The target is a polyketide cyclase, with the sequence: MPTPIDVTFERTFNGTPRRIYQLLAEMGTSQDAIWPFASQPFMRTAGPLTPGVTEEWHNGIHALLESAEPERSIVWRIDTEGIDGTHAFSLAQDGRKVTLTHRLSATLSDTEGRLLWRRLEEAHERSINGLFDKLARVLKR

The starting minibinder has the sequence: ELEAALDKLKYFDEENSIEYLIVFLHFYLKEHGIIIPKEKQKEYKKEITKIVENAYSSEPEPDLDLLKKEYRKFFNRVEKELLG

Co-folded model of the target and the binder:
Amino acid sequence: MPTPIDVTFERTFNGTPRRIYQLLAEMGTSQDAIWPFASQPFMRTAGPLTPGVTEEWHNGIHALLESAEPERSIVWRIDTEGIDGTHAFSLAQDGRKVTLTHRLSATLSDTEGRLLWRRLEEAHERSINGLFDKLARVLKR
Amino acid sequence: ELEAALDKLKYFDEENSIEYLIVFLHFYLKEHGIIIPKEKQKEYKKEITKIVENAYSSEPEPDLDLLKKEYRKFFNRVEKELLG
Repeated sequence: MPTPIDVTFERTFNGTPRRIYQLLAEMGTSQDAIWPFASQPFMRTAGPLTPGVTEEWHNGIHALLESAEPERSIVWRIDTEGIDGTHAFSLAQDGRKVTLTHRLSATLSDTEGRLLWRRLEEAHERSINGLFDKLARVLKR
Repeated sequence: ELEAALDKLKYFDEENSIEYLIVFLHFYLKEHGIIIPKEKQKEYKKEITKIVENAYSSEPEPDLDLLKKEYRKFFNRVEKELLG
């Protein structure tokens, strides 16, 4: 019995959509300035974000880039057994600040998918909050 | 590239090392136009798991030099088998 999940974290930052998008687009590459956890491997296809080509892997989740709209959004299609859906970053101008939203919207496929999510749920929350904390620090520079 | 990847192992625990080395092989071969056949994926995962488990059985701490040495041998063999 498939179980839907829809988890959103958001935070408002000083900075520009261009700068924040650039930092997000560089995660997992040699230019990565914002992935906070040296002990949690993050790997990504080298080069620019190319829909249909770029893959990423972190926290046991494998994903293929579905779309990338500069300064607005990056959408990853999850390609991990047991979880069907997307996780995405989106940027919205909020006056002089930028609101960054991370949304995980997926369906867990069965008992195995639900068990995987119970393990990953805390890791996901920790990773997103850690990412936002480090992004805030990088943007103060 | 292989040596740079192996240098990151000092940051990982056993579980993350296994996952990392499996994923590294996947991305490396894909960059060279090779998708690992399904039957080989299971076989390679078992081999990588055993290599890491052996290194982590050492006392008082994991033998990272052994881990790097054994993975390097495994990696070179797979590269030869699949890329020629």

All structures and binding effects described here are predicted by computation, and none has been measured.

## Round 1: Y11 and Y20

What happens when the binder takes Y11→H in helix 1 and Y20→D in helix 2?

The pair is predicted to be harmful, so the starting sequence remains the working design. Neither version can be placed on the target with confidence, which leaves no contacts to explain the result.

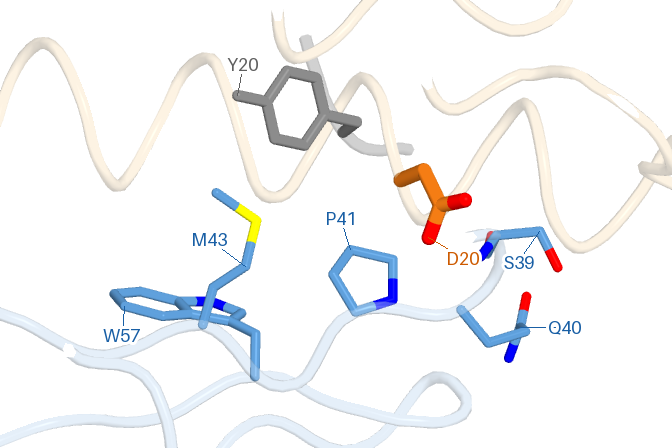
Y20→D near target S39, Q40, P41, M43 and W57, with the old side chain gray, the new one orange and target residues blue. Dashes in these pictures mark polar contacts in a single prediction; the text follows the consensus of the predictions, so the two can differ.

## Round 2: N16

How does the binder fare with N16→T in helix 2?

This is a predicted gain, and T16 is kept. The binder now has a credible placement, with T16 against target P41. Threonine's methyl group may suit the nonpolar proline ring better than asparagine's amide does.

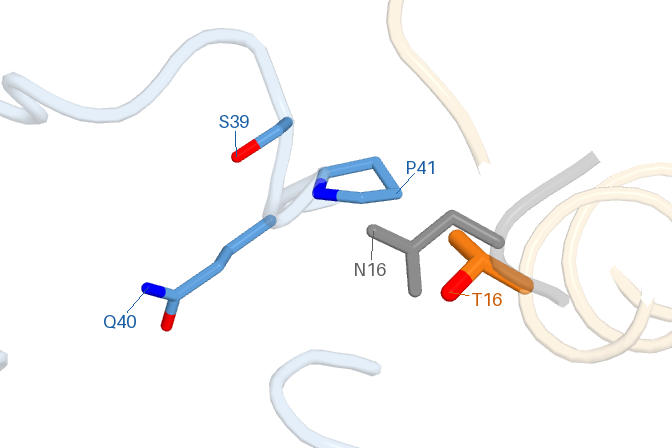
N16→T beside target S39, Q40 and P41.

## Round 3: E31 and I34

What comes of shortening two binder side chains, with E31→D in helix 2 and I34→V in a loop?

Together they are predicted to be helpful, and both carry forward. Like E31, D31 hydrogen-bonds to the backbone of target A46, but it also nestles against T45 and A46. Binder V23 gains contact with target H62. Position 34 has no lasting target contact with either residue, so a closer fit at 31 is the likelier cause, though this round cannot separate the two.

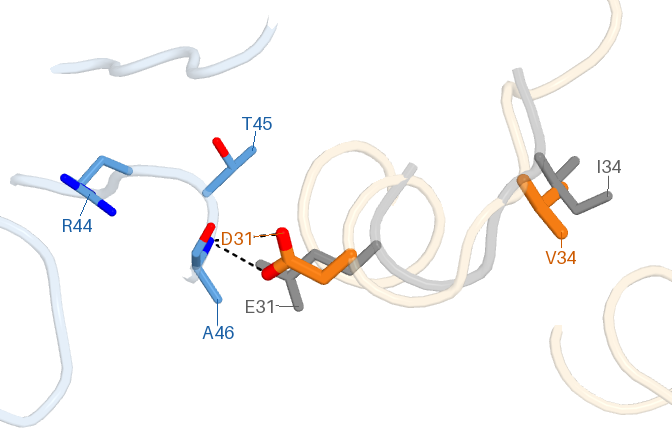
E31→D and I34→V, with target R44, T45 and A46.

## Round 4: Y11 and E19

Does it matter if the binder sheds polar groups through Y11→F and E19→I?

The pair is predicted to be harmless but no improvement, and is not adopted. F11 still meets target A38. I19 stays against target W57 without the hydrogen bond that E19 makes to it. Binder T16, Y20 and V23 lose contact with target P41, W57 and H62, respectively. The hydroxyl at 11 and the hydrogen bond at 19 seem dispensable, unless opposing effects cancel.

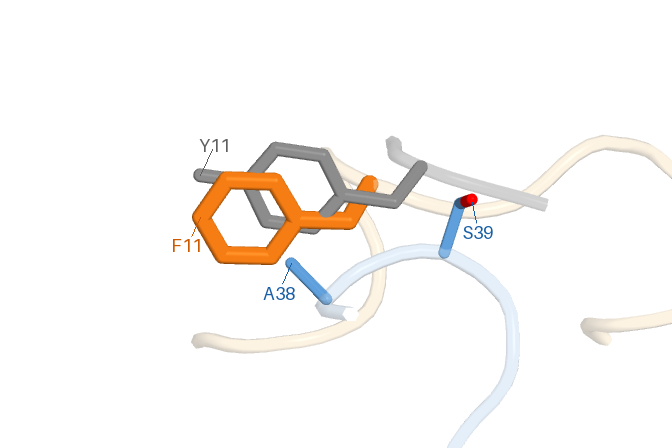
Y11→F beside target A38 and S39.

## Round 5: D31

What if D31→E restores the binder's original glutamate while V34 stays?

The result is a large predicted loss, so D31 remains. E31 only grazes target A46, giving up the backbone hydrogen bond and the contact with T45, and binder V23 parts from target H62. With position 31 now isolated, length appears to matter: the charge is the same, but an extra methylene seems to fit this target loop poorly.

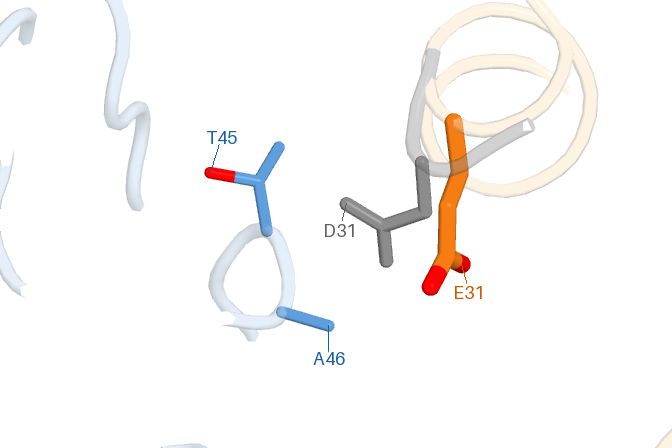
D31→E beside target T45 and A46.

## Round 6: F12 and H26

How do F12→D in a binder loop and H26→Y in helix 2 play out?

They are predicted to be very harmful and are dropped. F12 lies against target S39 and P41, whereas D12 merely brushes S39, and binder Y11, T16 and E19 lose packing too. Y26 keeps the hydrogen bond to target E55 and also leans on W57 and H62, while binder K38 and K42 form salt bridges with target D79 and E81. The lost nonpolar contact around position 12 may outweigh these additions, though neither mutation is tested alone.

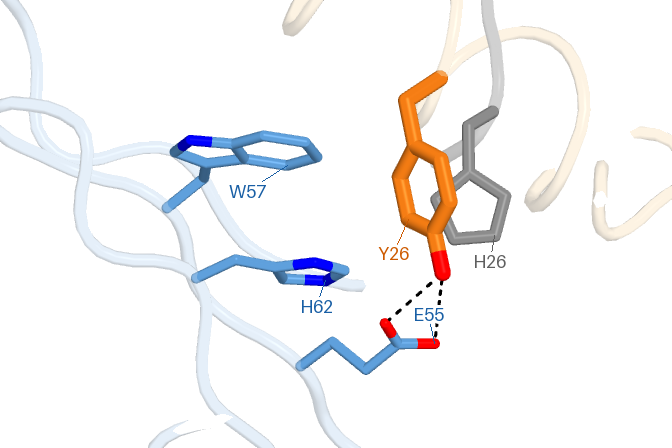
H26→Y with target E55, W57 and H62.

## Round 7: V23 and D31

What follows when V23→L accompanies D31→E in the binder?

A large predicted loss follows, and the working design stands. V23 sits among target M43, W57 and H62, and D31 holds T45 and A46, but the variant has no reliable placement. Since D31→E alone is already very harmful in prediction, little can be concluded about the leucine.

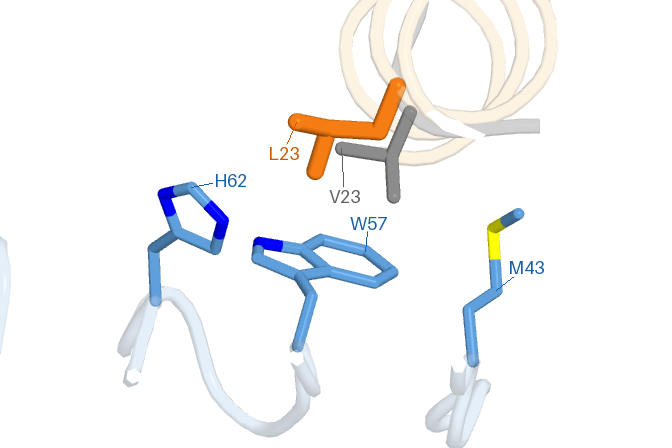
V23→L with target M43, W57 and H62.

## Round 8: T16 and F24

What is the effect of T16→W and F24→M in the binder's helix 2?

The predicted effect is neutral, and neither is kept. W16 trades threonine's contact with target P41 for N59, G60 and R119, while M24 meets target M43 as F24 does. Nearby contacts reshuffle: binder K8 picks up target A38 and P41, binder Y11 moves from A38 to S39, and binder F12 and Y20 let go of S39 and P41, respectively. These exchanges may roughly balance.

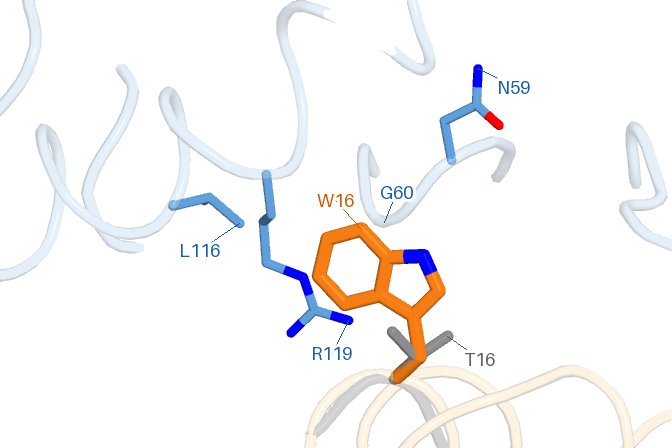
T16→W with target N59, G60, L116 and R119, the old binder laid onto the new pose.

## Round 9: T16 and K30

Where do T16→M and K30→W leave the binder?

They bring a large predicted loss and are discarded. In the working design, T16 touches target P41, while K30 lies along target V53 and E55, hydrogen-bonding to the backbone of the first and forming a salt bridge with the second. The variant cannot be confidently placed. Tryptophan's inability to supply that salt bridge is a plausible cause, but M16 may contribute.

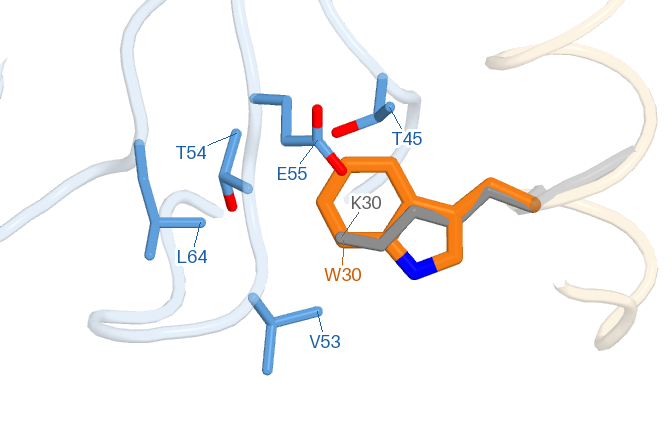
K30→W with target T45, V53, T54, E55 and L64, the variant laid onto the earlier design's pose.

## Round 10: I22

What does the smaller, more polar side chain of I22→T do for the binder?

It is predicted to be helpful and joins the working design. Neither residue at this helix 2 position makes steady contact with the target. Binder T16, Y20 and V23 even lose their respective contacts with target P41, W57 and H62, so the contacts do not explain the gain.

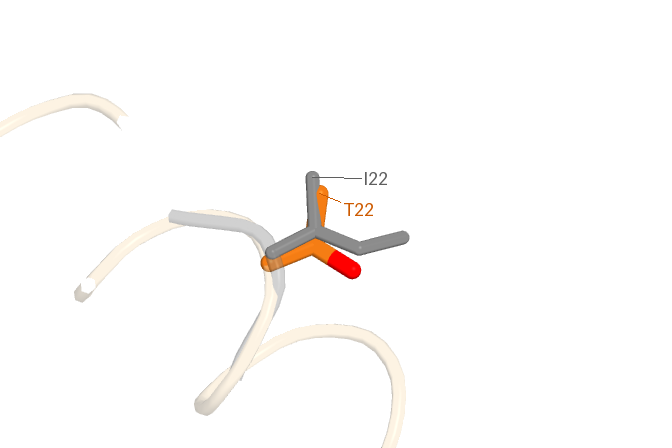
I22→T, with no target residue close enough to be drawn.

## Round 11: F27

How does the binder respond to F27→I in helix 2?

The mutation is predicted to be harmful, and F27 stays. Its ring spans target M43, R44 and T45 in a loop and E55, E56 and W57 in a strand. Isoleucine no longer reaches E55 or E56, and binder E19, Y20 and F24 also lose packing. Binder T16 gains a hydrogen bond to target Q40 and binder H26 meets W57, but these apparently cannot replace a broad, flat ring.

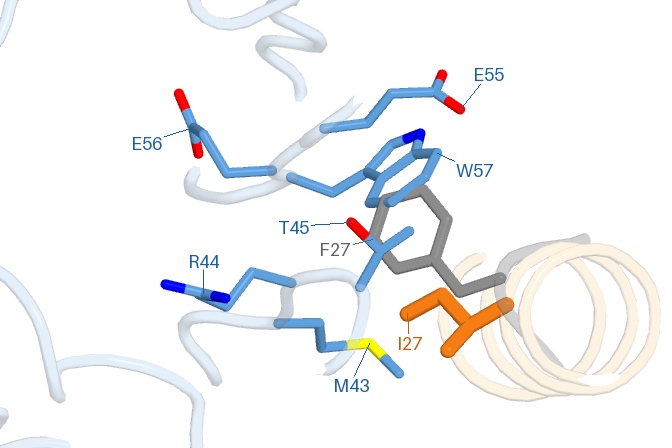
F27→I among target M43, R44, T45, E55, E56 and W57.

## Round 12: E19

What about placing an aromatic ring on the binder with E19→F?

That gives a predicted loss, so E19 is retained. Both side chains rest on target W57. Binder T16 gains a hydrogen bond to target Q40, while binder F24 comes away from target M43. The ring finds no new partner, and its bulk may shift the way the helix sits.

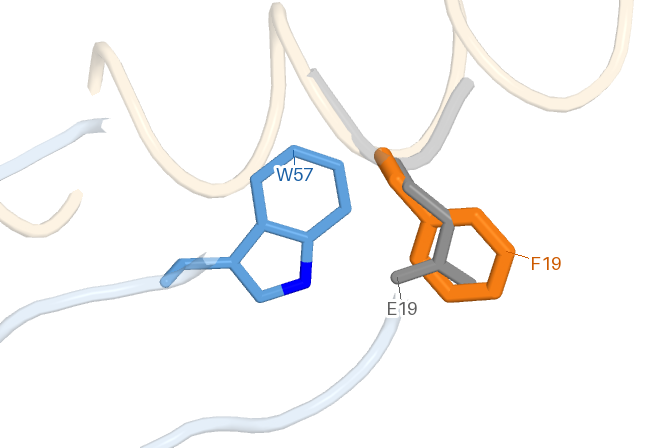
E19→F beside target W57.

## Round 13: F24 and F27

What happens if two binder rings become leucines, through F24→L and F27→L?

The outcome is a predicted loss, and both phenylalanines stay. L24 only skims target M43, and L27 falls short of target E55 and E56, just as I27 does. Binder H26 and K30 gain contact with target W57 and T45, but binder E19, Y20 and K30 lose W57, P41 and V53, respectively. This fits a preference for a ring at 27, although the share owed to L24 is unknown.

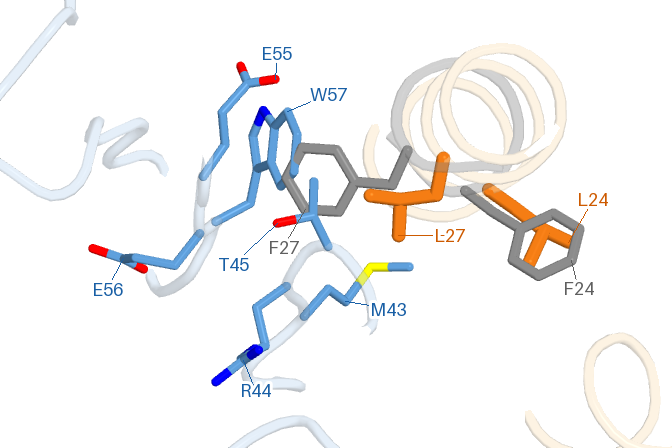
F27→L and F24→L with target M43, R44, T45, E55, E56 and W57.

## Round 14: H26 and N76

What do two lysines, H26→K in helix 2 and N76→K in helix 4, bring to the binder?

They bring a predicted gain, and both enter the working design. H26 by now makes only glancing contact with target E55 and H62, whereas K26 forms a salt bridge with E55. Binder Y20 also regains target W57. Position 76 has no steady target contact either way, so a second positive charge at E55, alongside binder K30, is the likelier explanation, though it is not tested alone.

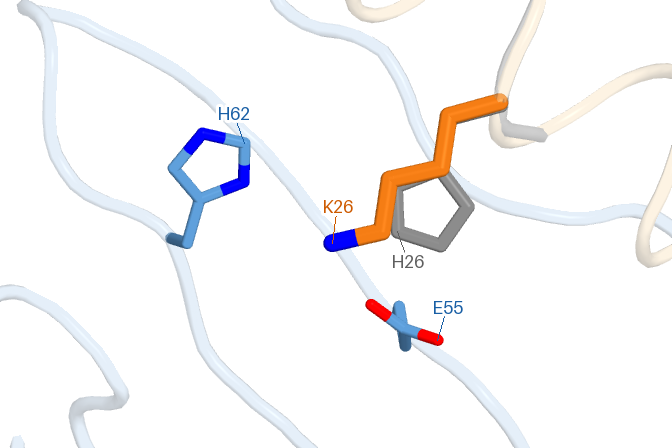
H26→K beside target E55 and H62.

## Round 15: E19

And if the binder's charge at position 19 is reversed with E19→K?

This is predicted to be very harmful and is not kept. E19 rests against target W57, but with lysine the binder has no dependable placement. Isoleucine is tolerated here in round 4, alongside Y11→F, so the trouble may be the added positive charge more than the missing negative one.

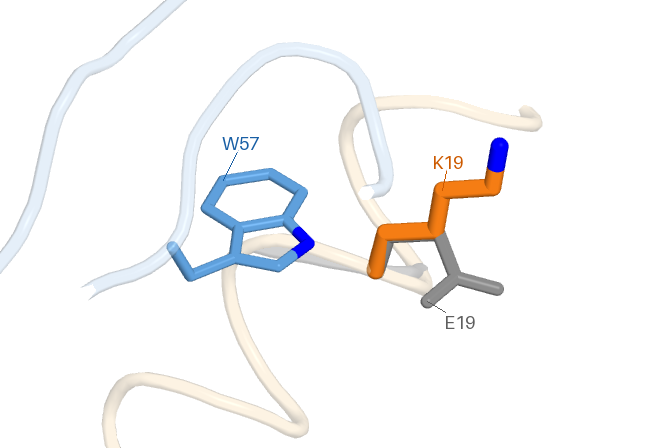
E19→K beside target W57, the variant laid onto the earlier design's pose.

## Round 16: T16 and V23

How does the binder take to T16→H combined with V23→I?

The predicted loss is large, and both are set aside. T16 touches target P41 in the current working design, while H16 has no steady partner. I23 keeps valine's contacts with target M43 and W57. Binder F24 loses M43, although binder Y11 and F27 gain target S39 and H62. Either the missing proline contact or crowding at 23 could be responsible.

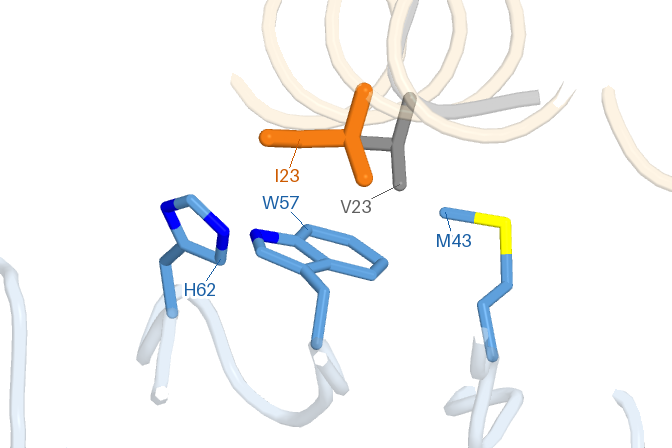
V23→I with target M43, W57 and H62.

## Round 17: E19 and V23

What results from enlarging two binder side chains with E19→Y and V23→M?

The pair is predicted to be very harmful, leaving the working design unchanged. Y19 stays on target W57, as E19 does. M23 keeps W57 but loses valine's contact with target M43, and binder Y20 slips off W57. Larger residues may crowd this patch, though the cost cannot be assigned to either one.

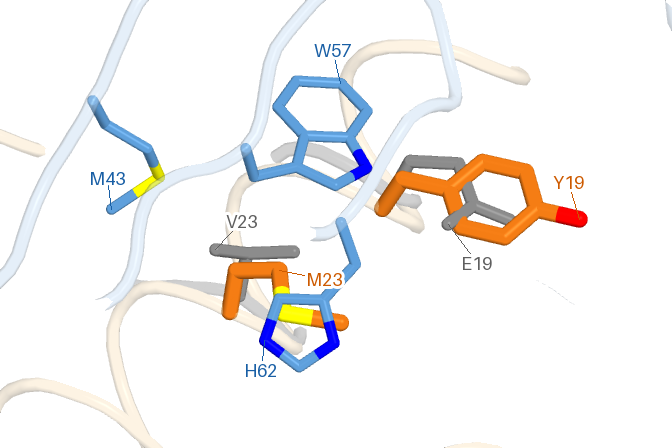
V23→M and E19→Y with target M43, W57 and H62.

## Round 18: F12 and F24

What do F12→K and F24→L mean for the binder?

They mean a large predicted loss, and neither carries forward. K12 keeps contact with target P41 and hydrogen-bonds to the backbone of A38, but lacks the ring's contact with S39, which binder Y11 picks up. L24 still meets target M43, while binder K30 loses its packing against target V53. As in round 6, a charged residue may be a poor substitute for F12, but L24 also appears in another losing pair.

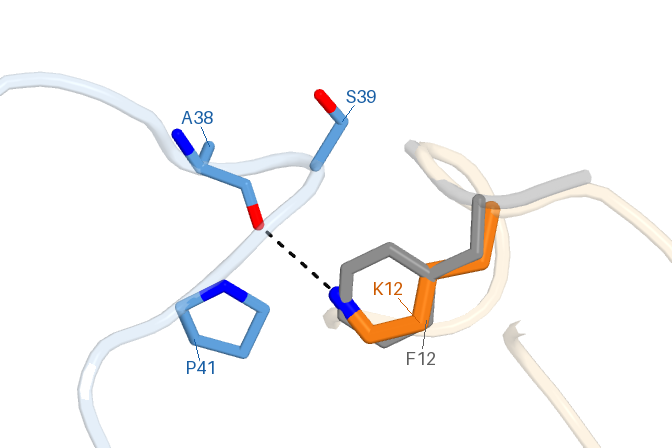
F12→K beside target A38, S39 and P41.

## The resulting design

Which design comes out best overall?

It is the working design from round 14, a large predicted gain over the start, with a confidently modelled interface. It carries N16→T, I22→T, H26→K, E31→D, I34→V and N76→K.

Its sequence is: ELEAALDKLKYFDEETSIEYLTVFLKFYLKDHGVIIPKEKQKEYKKEITKIVENAYSSEPEPDLDLLKKEYRKFFKRVEKELLG

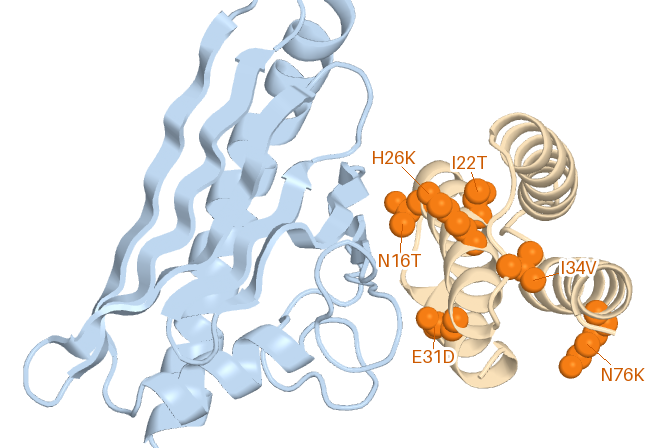
The whole final complex, with the target pale blue, the binder pale orange and the side chains that differ from the start as orange spheres.

## The target's preferences

What does this target want from a binder?

The predictions favor a helix with a nonpolar center laid over target M43 and W57. Binder F27 bridges the target's loop and strand, supported by Y20, F24 and a compact V23. At one end, binder Y11, F12 and T16 cover target A38, S39 and P41. Toward the other, they favor lysines at binder 26 and 30 to pair with target E55, and a short aspartate at 31 to reach the backbone of target A46. Threonine at binder 22 is also favored, for no evident reason at the interface.

The clearest binder mutations to avoid, each predicted to be harmful alone, are glutamate at 31, isoleucine at 27, and lysine or phenylalanine at 19. Larger residues at 23, charged residues at 12, leucine at 24 and tryptophan at 30 also look unfavorable, but that evidence comes only from paired mutations.